The target is a bacterial protein containing a dinitrogenase iron-molybdenum cofactor biosynthesis domain, and the binder is a 66-residue minibinder.

Target sequence: MLIACATDNGTEFCIRHFGDAIYYDIYEIDSNSIVFINRIENTTEEEKKHADPNKAKGILSILKKENINIAITKVFGPNIKRISKKLLPVISENILIEESLNELQKNYDLLLNILSKSNHSYFDLLSNKEVILNE

Starting binder sequence: MLSEELQEKIEKFTKSYKKEKAFGKDISFEYFLEMFEERLYGIDITEEEKEEIEKRLKEIYEEENQ

Computed backbone of the complex, before any changes:
Amino acid sequence: MLIACATDNGTEFCIRHFGDAIYYDIYEIDSNSIVFINRIENTTEEEKKHADPNKAKGILSILKKENINIAITKVFGPNIKRISKKLLPVISENILIEESLNELQKNYDLLLNILSKSNHSYFDLLSNKEVILNE
Amino acid sequence: MLSEELQEKIEKFTKSYKKEKAFGKDISFEYFLEMFEERLYGIDITEEEKEEIEKRLKEIYEEENQ
Repeated sequence: MLIACATDNGTEFCIRHFGDAIYYDIYEIDSNSIVFINRIENTTEEEKKHADPNKAKGILSILKKENINIAITKVFGPNIKRISKKLLPVISENILIEESLNELQKNYDLLLNILSKSNHSYFDLLSNKEVILNE
Repeated sequence: MLSEELQEKIEKFTKSYKKEKAFGKDISFEYFLEMFEERLYGIDITEEEKEEIEKRLKEIYEEENQ
């Protein structure tokens, strides 16, 4: 299971909208391990820092090409519904990436089941629940 | 009157905010509110509940920024 973490420093989630992070650090998670795979630089980082559908669309296309189906951060912004059509957004209350990935790993089997379905949803890491987005 | 689920969401969200603010993560009230509202997508809330949530979040934000 490949997970993209929106970050500026590799340690904490970016607190700006998902499309505005400097990096997307890719981790592979299974029930037994969490392994850093690669860092993807956001080529649109130098554009304006406001919610822009084109920024989110650009990075989503890149993540999709890399077979990344899950993205985790503290806030996605108003484009979360568009994001959920391409991958599963995970909202973390904890800003620390390592701690949040450990929590996500505890839900490995549940996440596999959610990914096997074509629901428009996000995963709330605080409650460990899938939340269906009404569209 | 907010449900226990909504009260728990507010409590945990604001605990994270207080912790992050202590480490220098500073945001506007508008953004603070936006972040919490994203956590309400897909949840049916009444207009009365929405107003109560905003009131509680504003009180917490003002206390932390005084």

The site consists mostly of target loops and strands. It combines nonpolar side chains (I15, V75, I80, I91, I95, L126) with polar and charged ones (E12, H17, K74, E93, D124), and the binder meets it with two helices and adjoining loops.

Nothing here is measured; every structure and outcome is a prediction. Each mutant is made from, and compared with, the parent, meaning the best design so far.

Could G42A boost the binder's predicted affinity for the target?

Result: No, it is predicted to reduce binding greatly. Binder G42 sits in a loop and only grazes target V131 and I132, yet the alanine mutant has no reliable docked position. Such light contact does not explain the loss, though the loop may need a backbone shape that glycine adopts more easily.

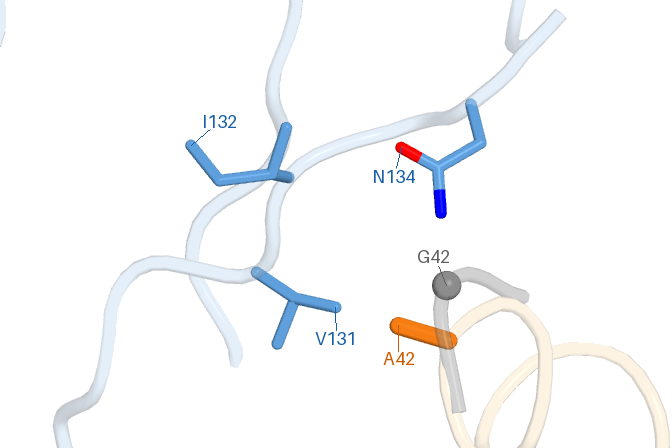
G42A near target V131, I132 and N134, with the old side chain gray, the new one orange and target residues blue. Throughout, dashed lines are the polar contacts of just the one model drawn; the text follows the consensus of the predictions, so the two can differ.

Could K12D weaken the interaction with the target?

Result: Yes, it is expected to weaken it sharply. Binder K12, in the first helix, rests against target L126, and with aspartate the model cannot place the binder convincingly. Aspartate lacks lysine's long hydrocarbon stem and reverses the charge, either of which could be responsible.

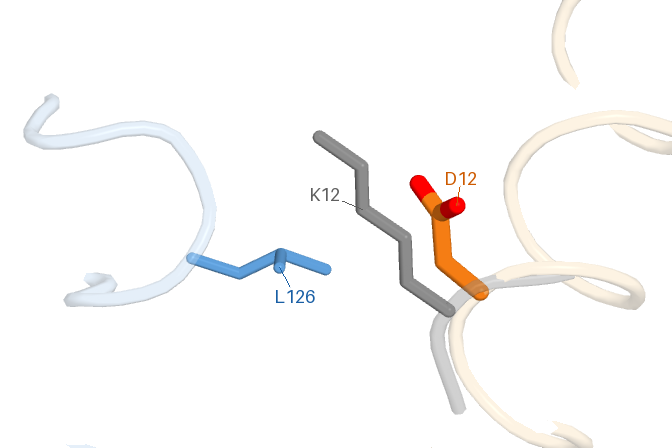
K12D beside target L126.

What does E38K do to target engagement?

Result: Predicted engagement is far weaker. Binder E38, in the second helix, nestles among target V75, F76, I80 and I91 and hydrogen bonds to the backbone of F76 and G77. The mutant finds no dependable binding position. A carboxylate can accept hydrogen bonds from backbone NH groups, which lysine's amine cannot do.

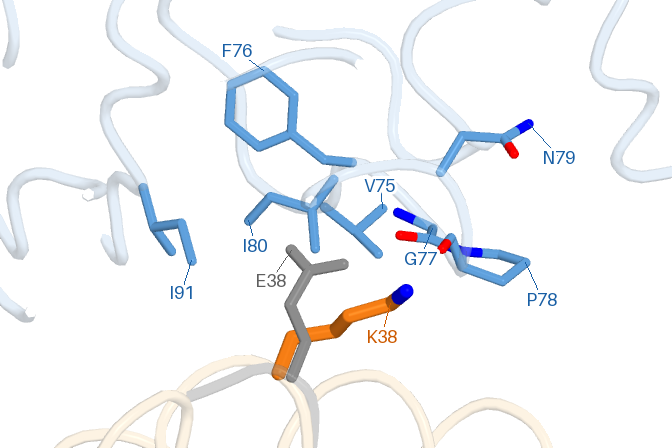
E38K, laid onto the parent's pose, near target V75, F76, G77, I80 and I91.

Could Y31K and Y41E together strengthen predicted binding?

Result: No, binding is expected to fall steeply. Binder Y31, in the second helix, lies against target I15 and H17 and hydrogen bonds to the I15 backbone. Binder Y41, in a loop, touches target I80 and L133. With both rings replaced by charged groups, no credible complex emerges, but the substitutions cannot be judged separately.

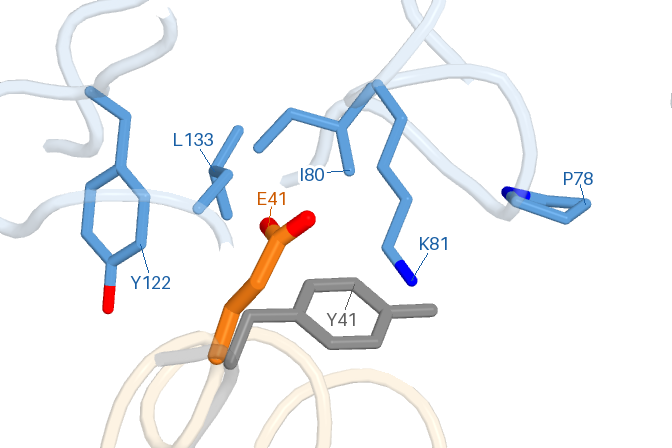
Y41E, laid onto the parent's pose, near target I80, Y122 and L133.

Could K25Y loosen the binder's hold?

Result: Unlikely; it is predicted to strengthen it. Binder K25, in the loop between the helices, forms a salt bridge with target E12 and touches I95. Tyrosine hydrogen bonds to E12 instead and packs against E12, I15 and I95, so its ring may cover this partly nonpolar patch better. Elsewhere, binder K19 pairs with target E99 and binder F23 reaches target L96, while binder E20 loses its packing against target K74. This mutant becomes the parent.

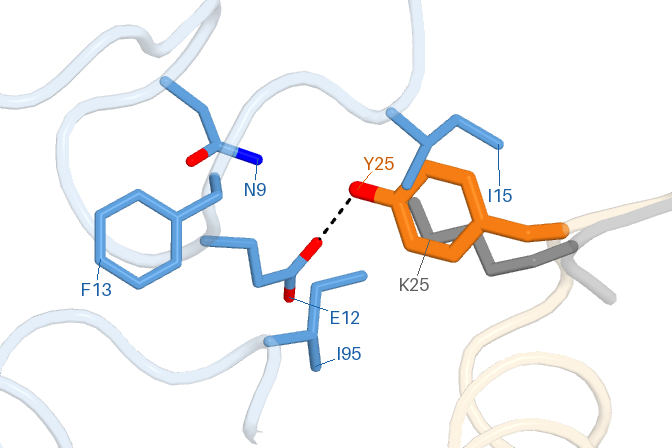
K25Y among target E12, I15 and I95.

What is the consequence of E34Q for engagement?

Result: Much weaker engagement is expected. Binder E34, in the second helix, hydrogen bonds to target H17, and so does glutamine. However, binder F23, Y31 and E38 lose their packing against target L96, H17 and I80, respectively. The negative charge may help seat the helix, though the local contact alone does not account for the drop.

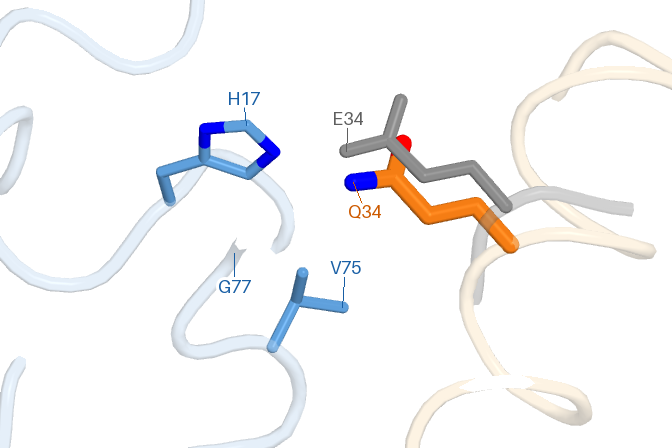
E34Q beside target H17, V75 and G77.

Could F23K raise the computed affinity?

Result: Yes, it is predicted to boost binding. Binder F23, in the first helix, leans on target E12 and L96. Lysine gives up that packing for a salt bridge with E12, and the bridge from binder K19 to target E99 disappears. The acidic E12 seems better served by an opposite charge here than by a ring. The new parent carries K25Y and F23K.

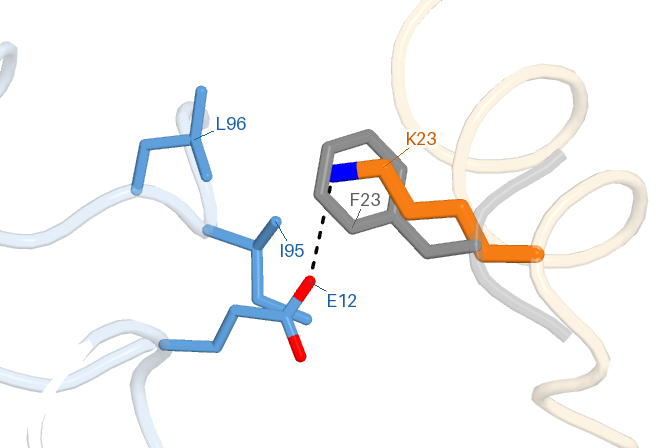
F23K near target E12, I95 and L96.

Could Y31F weaken the interaction?

Result: Yes, the modelled interaction is weaker. Without the hydroxyl, binder residue 31 loses its hydrogen bond to the target I15 backbone. The ring now contacts target I15, R16, K74 and V75, and the binder shifts, breaking the salt bridges from its K9 and E20 to target D124 and K74. The hydroxyl may help fix the binder's position.

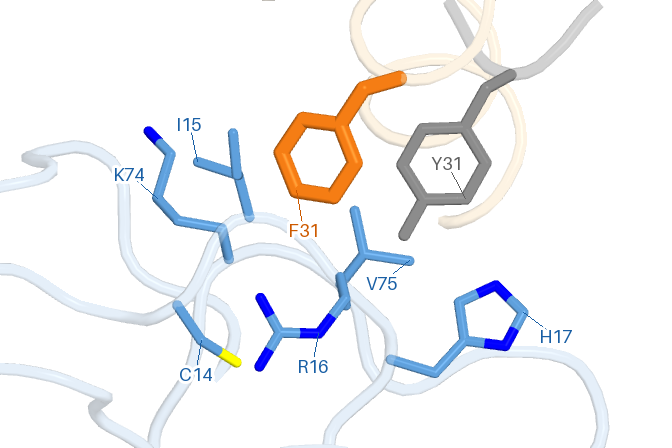
Y31F among target I15, R16, H17, K74 and V75.

How do F13H and E38Q together affect engagement?

Result: It is predicted to be far weaker. Binder F13, in the first helix, only brushes target E93, and histidine makes no lasting contact. Binder Q38 still hydrogen bonds to the target backbone, now at K74 and F76, but loses the G77 bond and the packing against V75, F76 and I80. The salt bridges to target D124 and K74 also go. The loosened fit at position 38 is a plausible cause, although F13H may contribute.

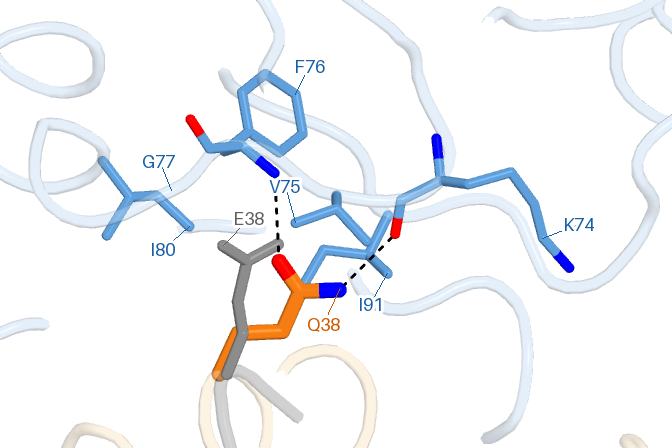
E38Q near target K74, V75, F76, G77, I80 and I91.

Could Y31R improve predicted binding?

Result: No, it is expected to reduce binding greatly. Arginine keeps the hydrogen bond to the target I15 backbone and adds one to H17, but no longer packs against either residue. Binder K23 also loses its salt bridge with target E12. Taken with Y31F, this suggests the position needs both a ring and a hydrogen-bonding group.

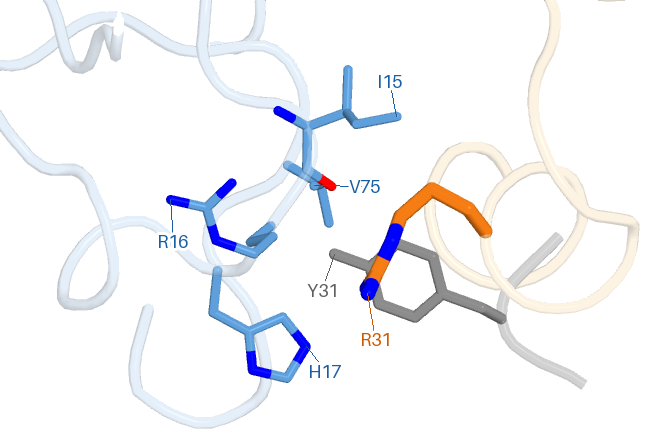
Y31R near target I15, R16 and H17.

Could K12R combined with Y25F weaken the interaction?

Result: Yes, the predicted interaction is weaker by a wide margin. Binder R12 stays against target L126 and adds a hydrogen bond to its backbone. Binder F25 keeps target I15 and I95 but loses both the hydrogen bond and the packing with target E12, and the bridge from binder K23 to E12 breaks too. Releasing E12 could explain the loss, but neither substitution is tested alone.

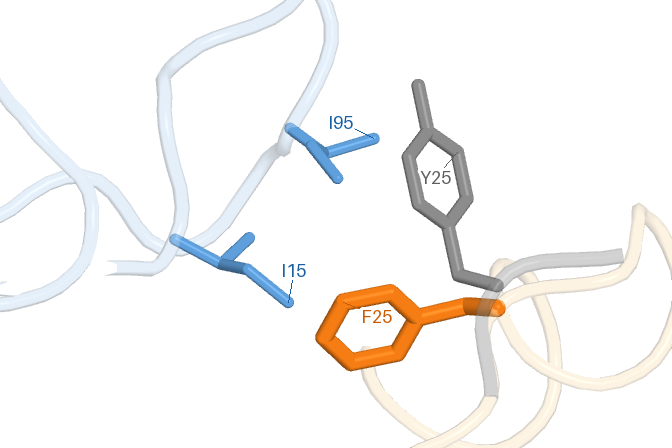
Y25F near target I15 and I95, with the parent laid onto the mutant's pose.

What do Y25R and R39Y together do to engagement?

Result: Engagement is expected to drop steeply, and no trustworthy complex forms. Y25R removes the ring that covers target E12, I15 and I95. Binder R39, in the second helix, forms a salt bridge with target E93, packs against I91 and E93, and hydrogen bonds to the K74 backbone, while its own backbone bonds to target Y122. Either substitution could be to blame.

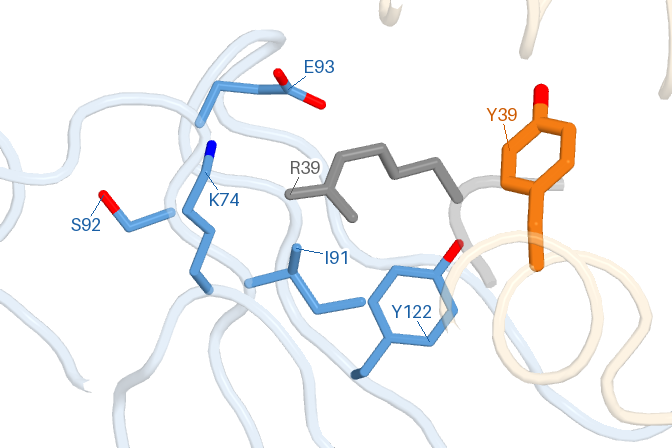
R39Y near target K74, I91, S92, E93 and Y122.

Could R39M boost the modelled affinity?

Result: No, binding is predicted to be far weaker. Methionine removes a positive charge close to target K74 and packs against target V75, I91 and E93, but arginine's salt bridge and hydrogen bonds are gone. The binder shifts, and its S16 and E20 lose their polar links to target E93 and K74. Arginine's polar contacts apparently outweigh any repulsion from K74.

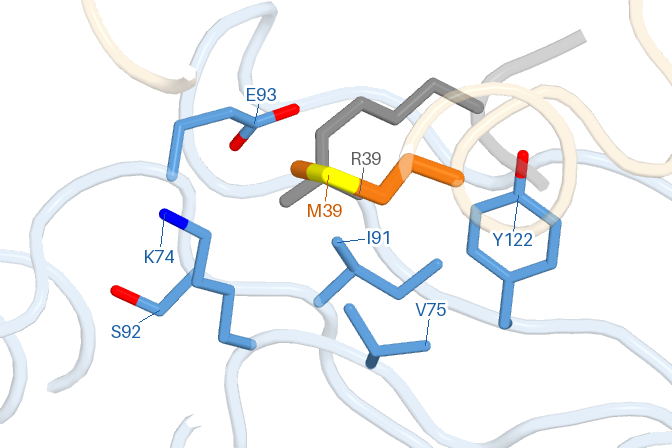
R39M among target K74, V75, I91 and E93.

Could R39Y on its own weaken the interaction?

Result: Yes, it is predicted to weaken it severely, leaving no reliable docking arrangement. Like methionine, tyrosine cannot form a salt bridge with target E93, and its rigid ring may fit poorly. This substitution suffices to explain the loss with Y25R and R39Y together, so the effect of Y25R remains unknown.

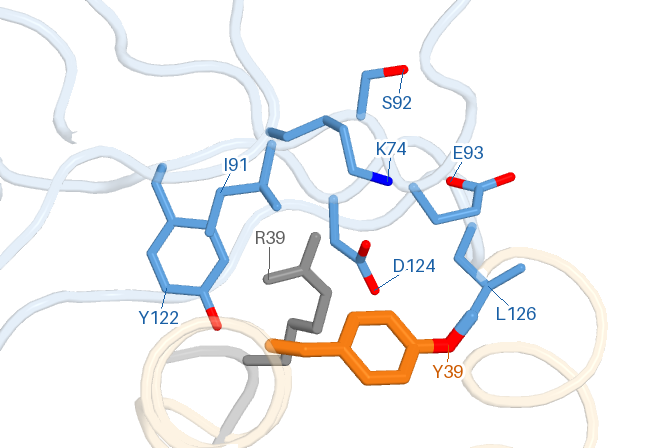
R39Y near target K74, I91, E93 and Y122.

How does Y31S change engagement?

Result: Computed engagement becomes much weaker. Serine has a hydroxyl but seems too short to reach target I15 or H17, and it makes no consistent contact. The binder moves, pulling its K12 off target L126 and breaking the bridge from its E20 to target K74.

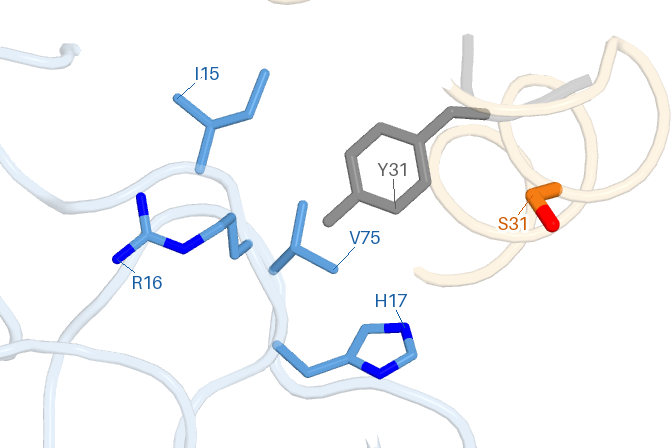
Y31S near target I15, R16 and H17.

Could S16N and Y41L together boost predicted binding?

Result: Yes, they are expected to. Binder N16, in the first helix, hydrogen bonds to the target E93 backbone just as serine does. Binder L41 gives up tyrosine's packing against target I80 but keeps its own backbone bond to target Y122. Binder K9 and K12 gain packing against target L126 and E93, respectively. The first helix may sit more snugly, though neither substitution can take the credit alone. Both join the parent.

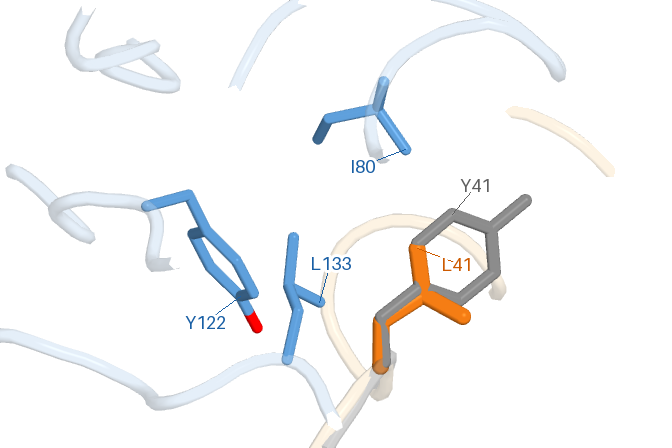
Y41L near target I80, Y122 and L133.

Could K23H weaken the interaction?

Result: Yes, it is predicted to weaken it. Histidine, shorter than lysine and mostly uncharged, loses the salt bridge with target E12 and makes no stable contact. Binder Y25 lets go of E12 as well, which suggests the two positions work together.

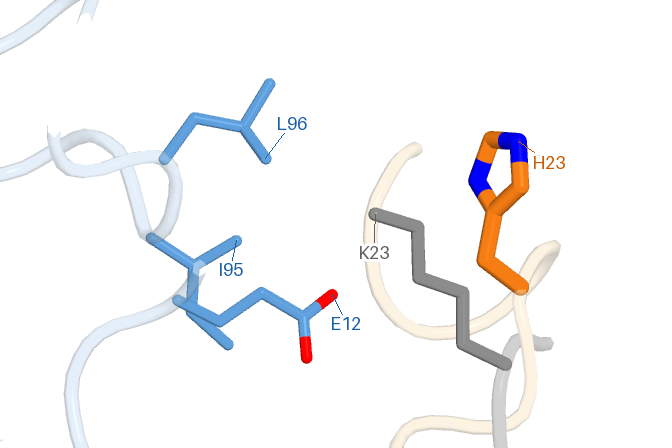
K23H near target E12, I95 and L96.

The best design overall carries S16N, F23K, K25Y and Y41L. It is predicted to bind far better than the starting design, with a confidently modelled interface.

Final binder sequence: MLSEELQEKIEKFTKNYKKEKAKGYDISFEYFLEMFEERLLGIDITEEEKEEIEKRLKEIYEEENQ

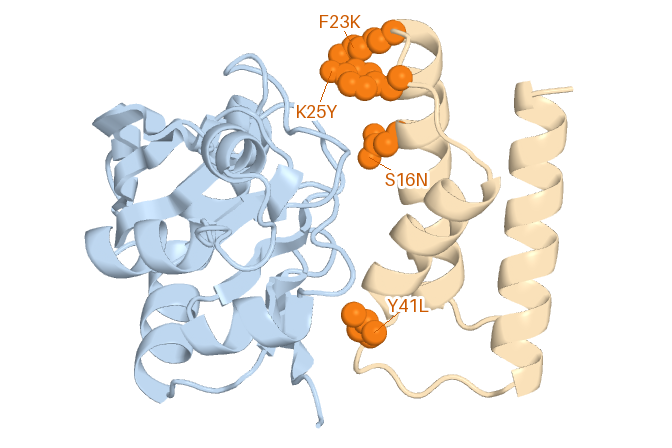
The final complex, with the target pale blue, the binder pale orange and the side chains that differ from the start as orange spheres.

For this target, the predictions favor a second helix with glutamate at 38 for the backbone of target F76 and G77, arginine at 39 for target E93, glutamate at 34 for target H17, and tyrosine at 31 to supply both ring and hydroxyl beside target I15 and H17. They also favor gripping target E12 with lysine at binder position 23 and tyrosine at 25, whose ring covers target I15 and I95. Lysine at binder position 12 and glycine at 42 are worth keeping, while asparagine at 16 and leucine at 41 are supported only as a pair.

The models argue against reversing the charge at binder positions 12 or 38, removing it at 23, 34 or 39, and keeping only part of tyrosine's chemistry at 31. Even substitutions as conservative as E34Q and G42A are predicted to be costly.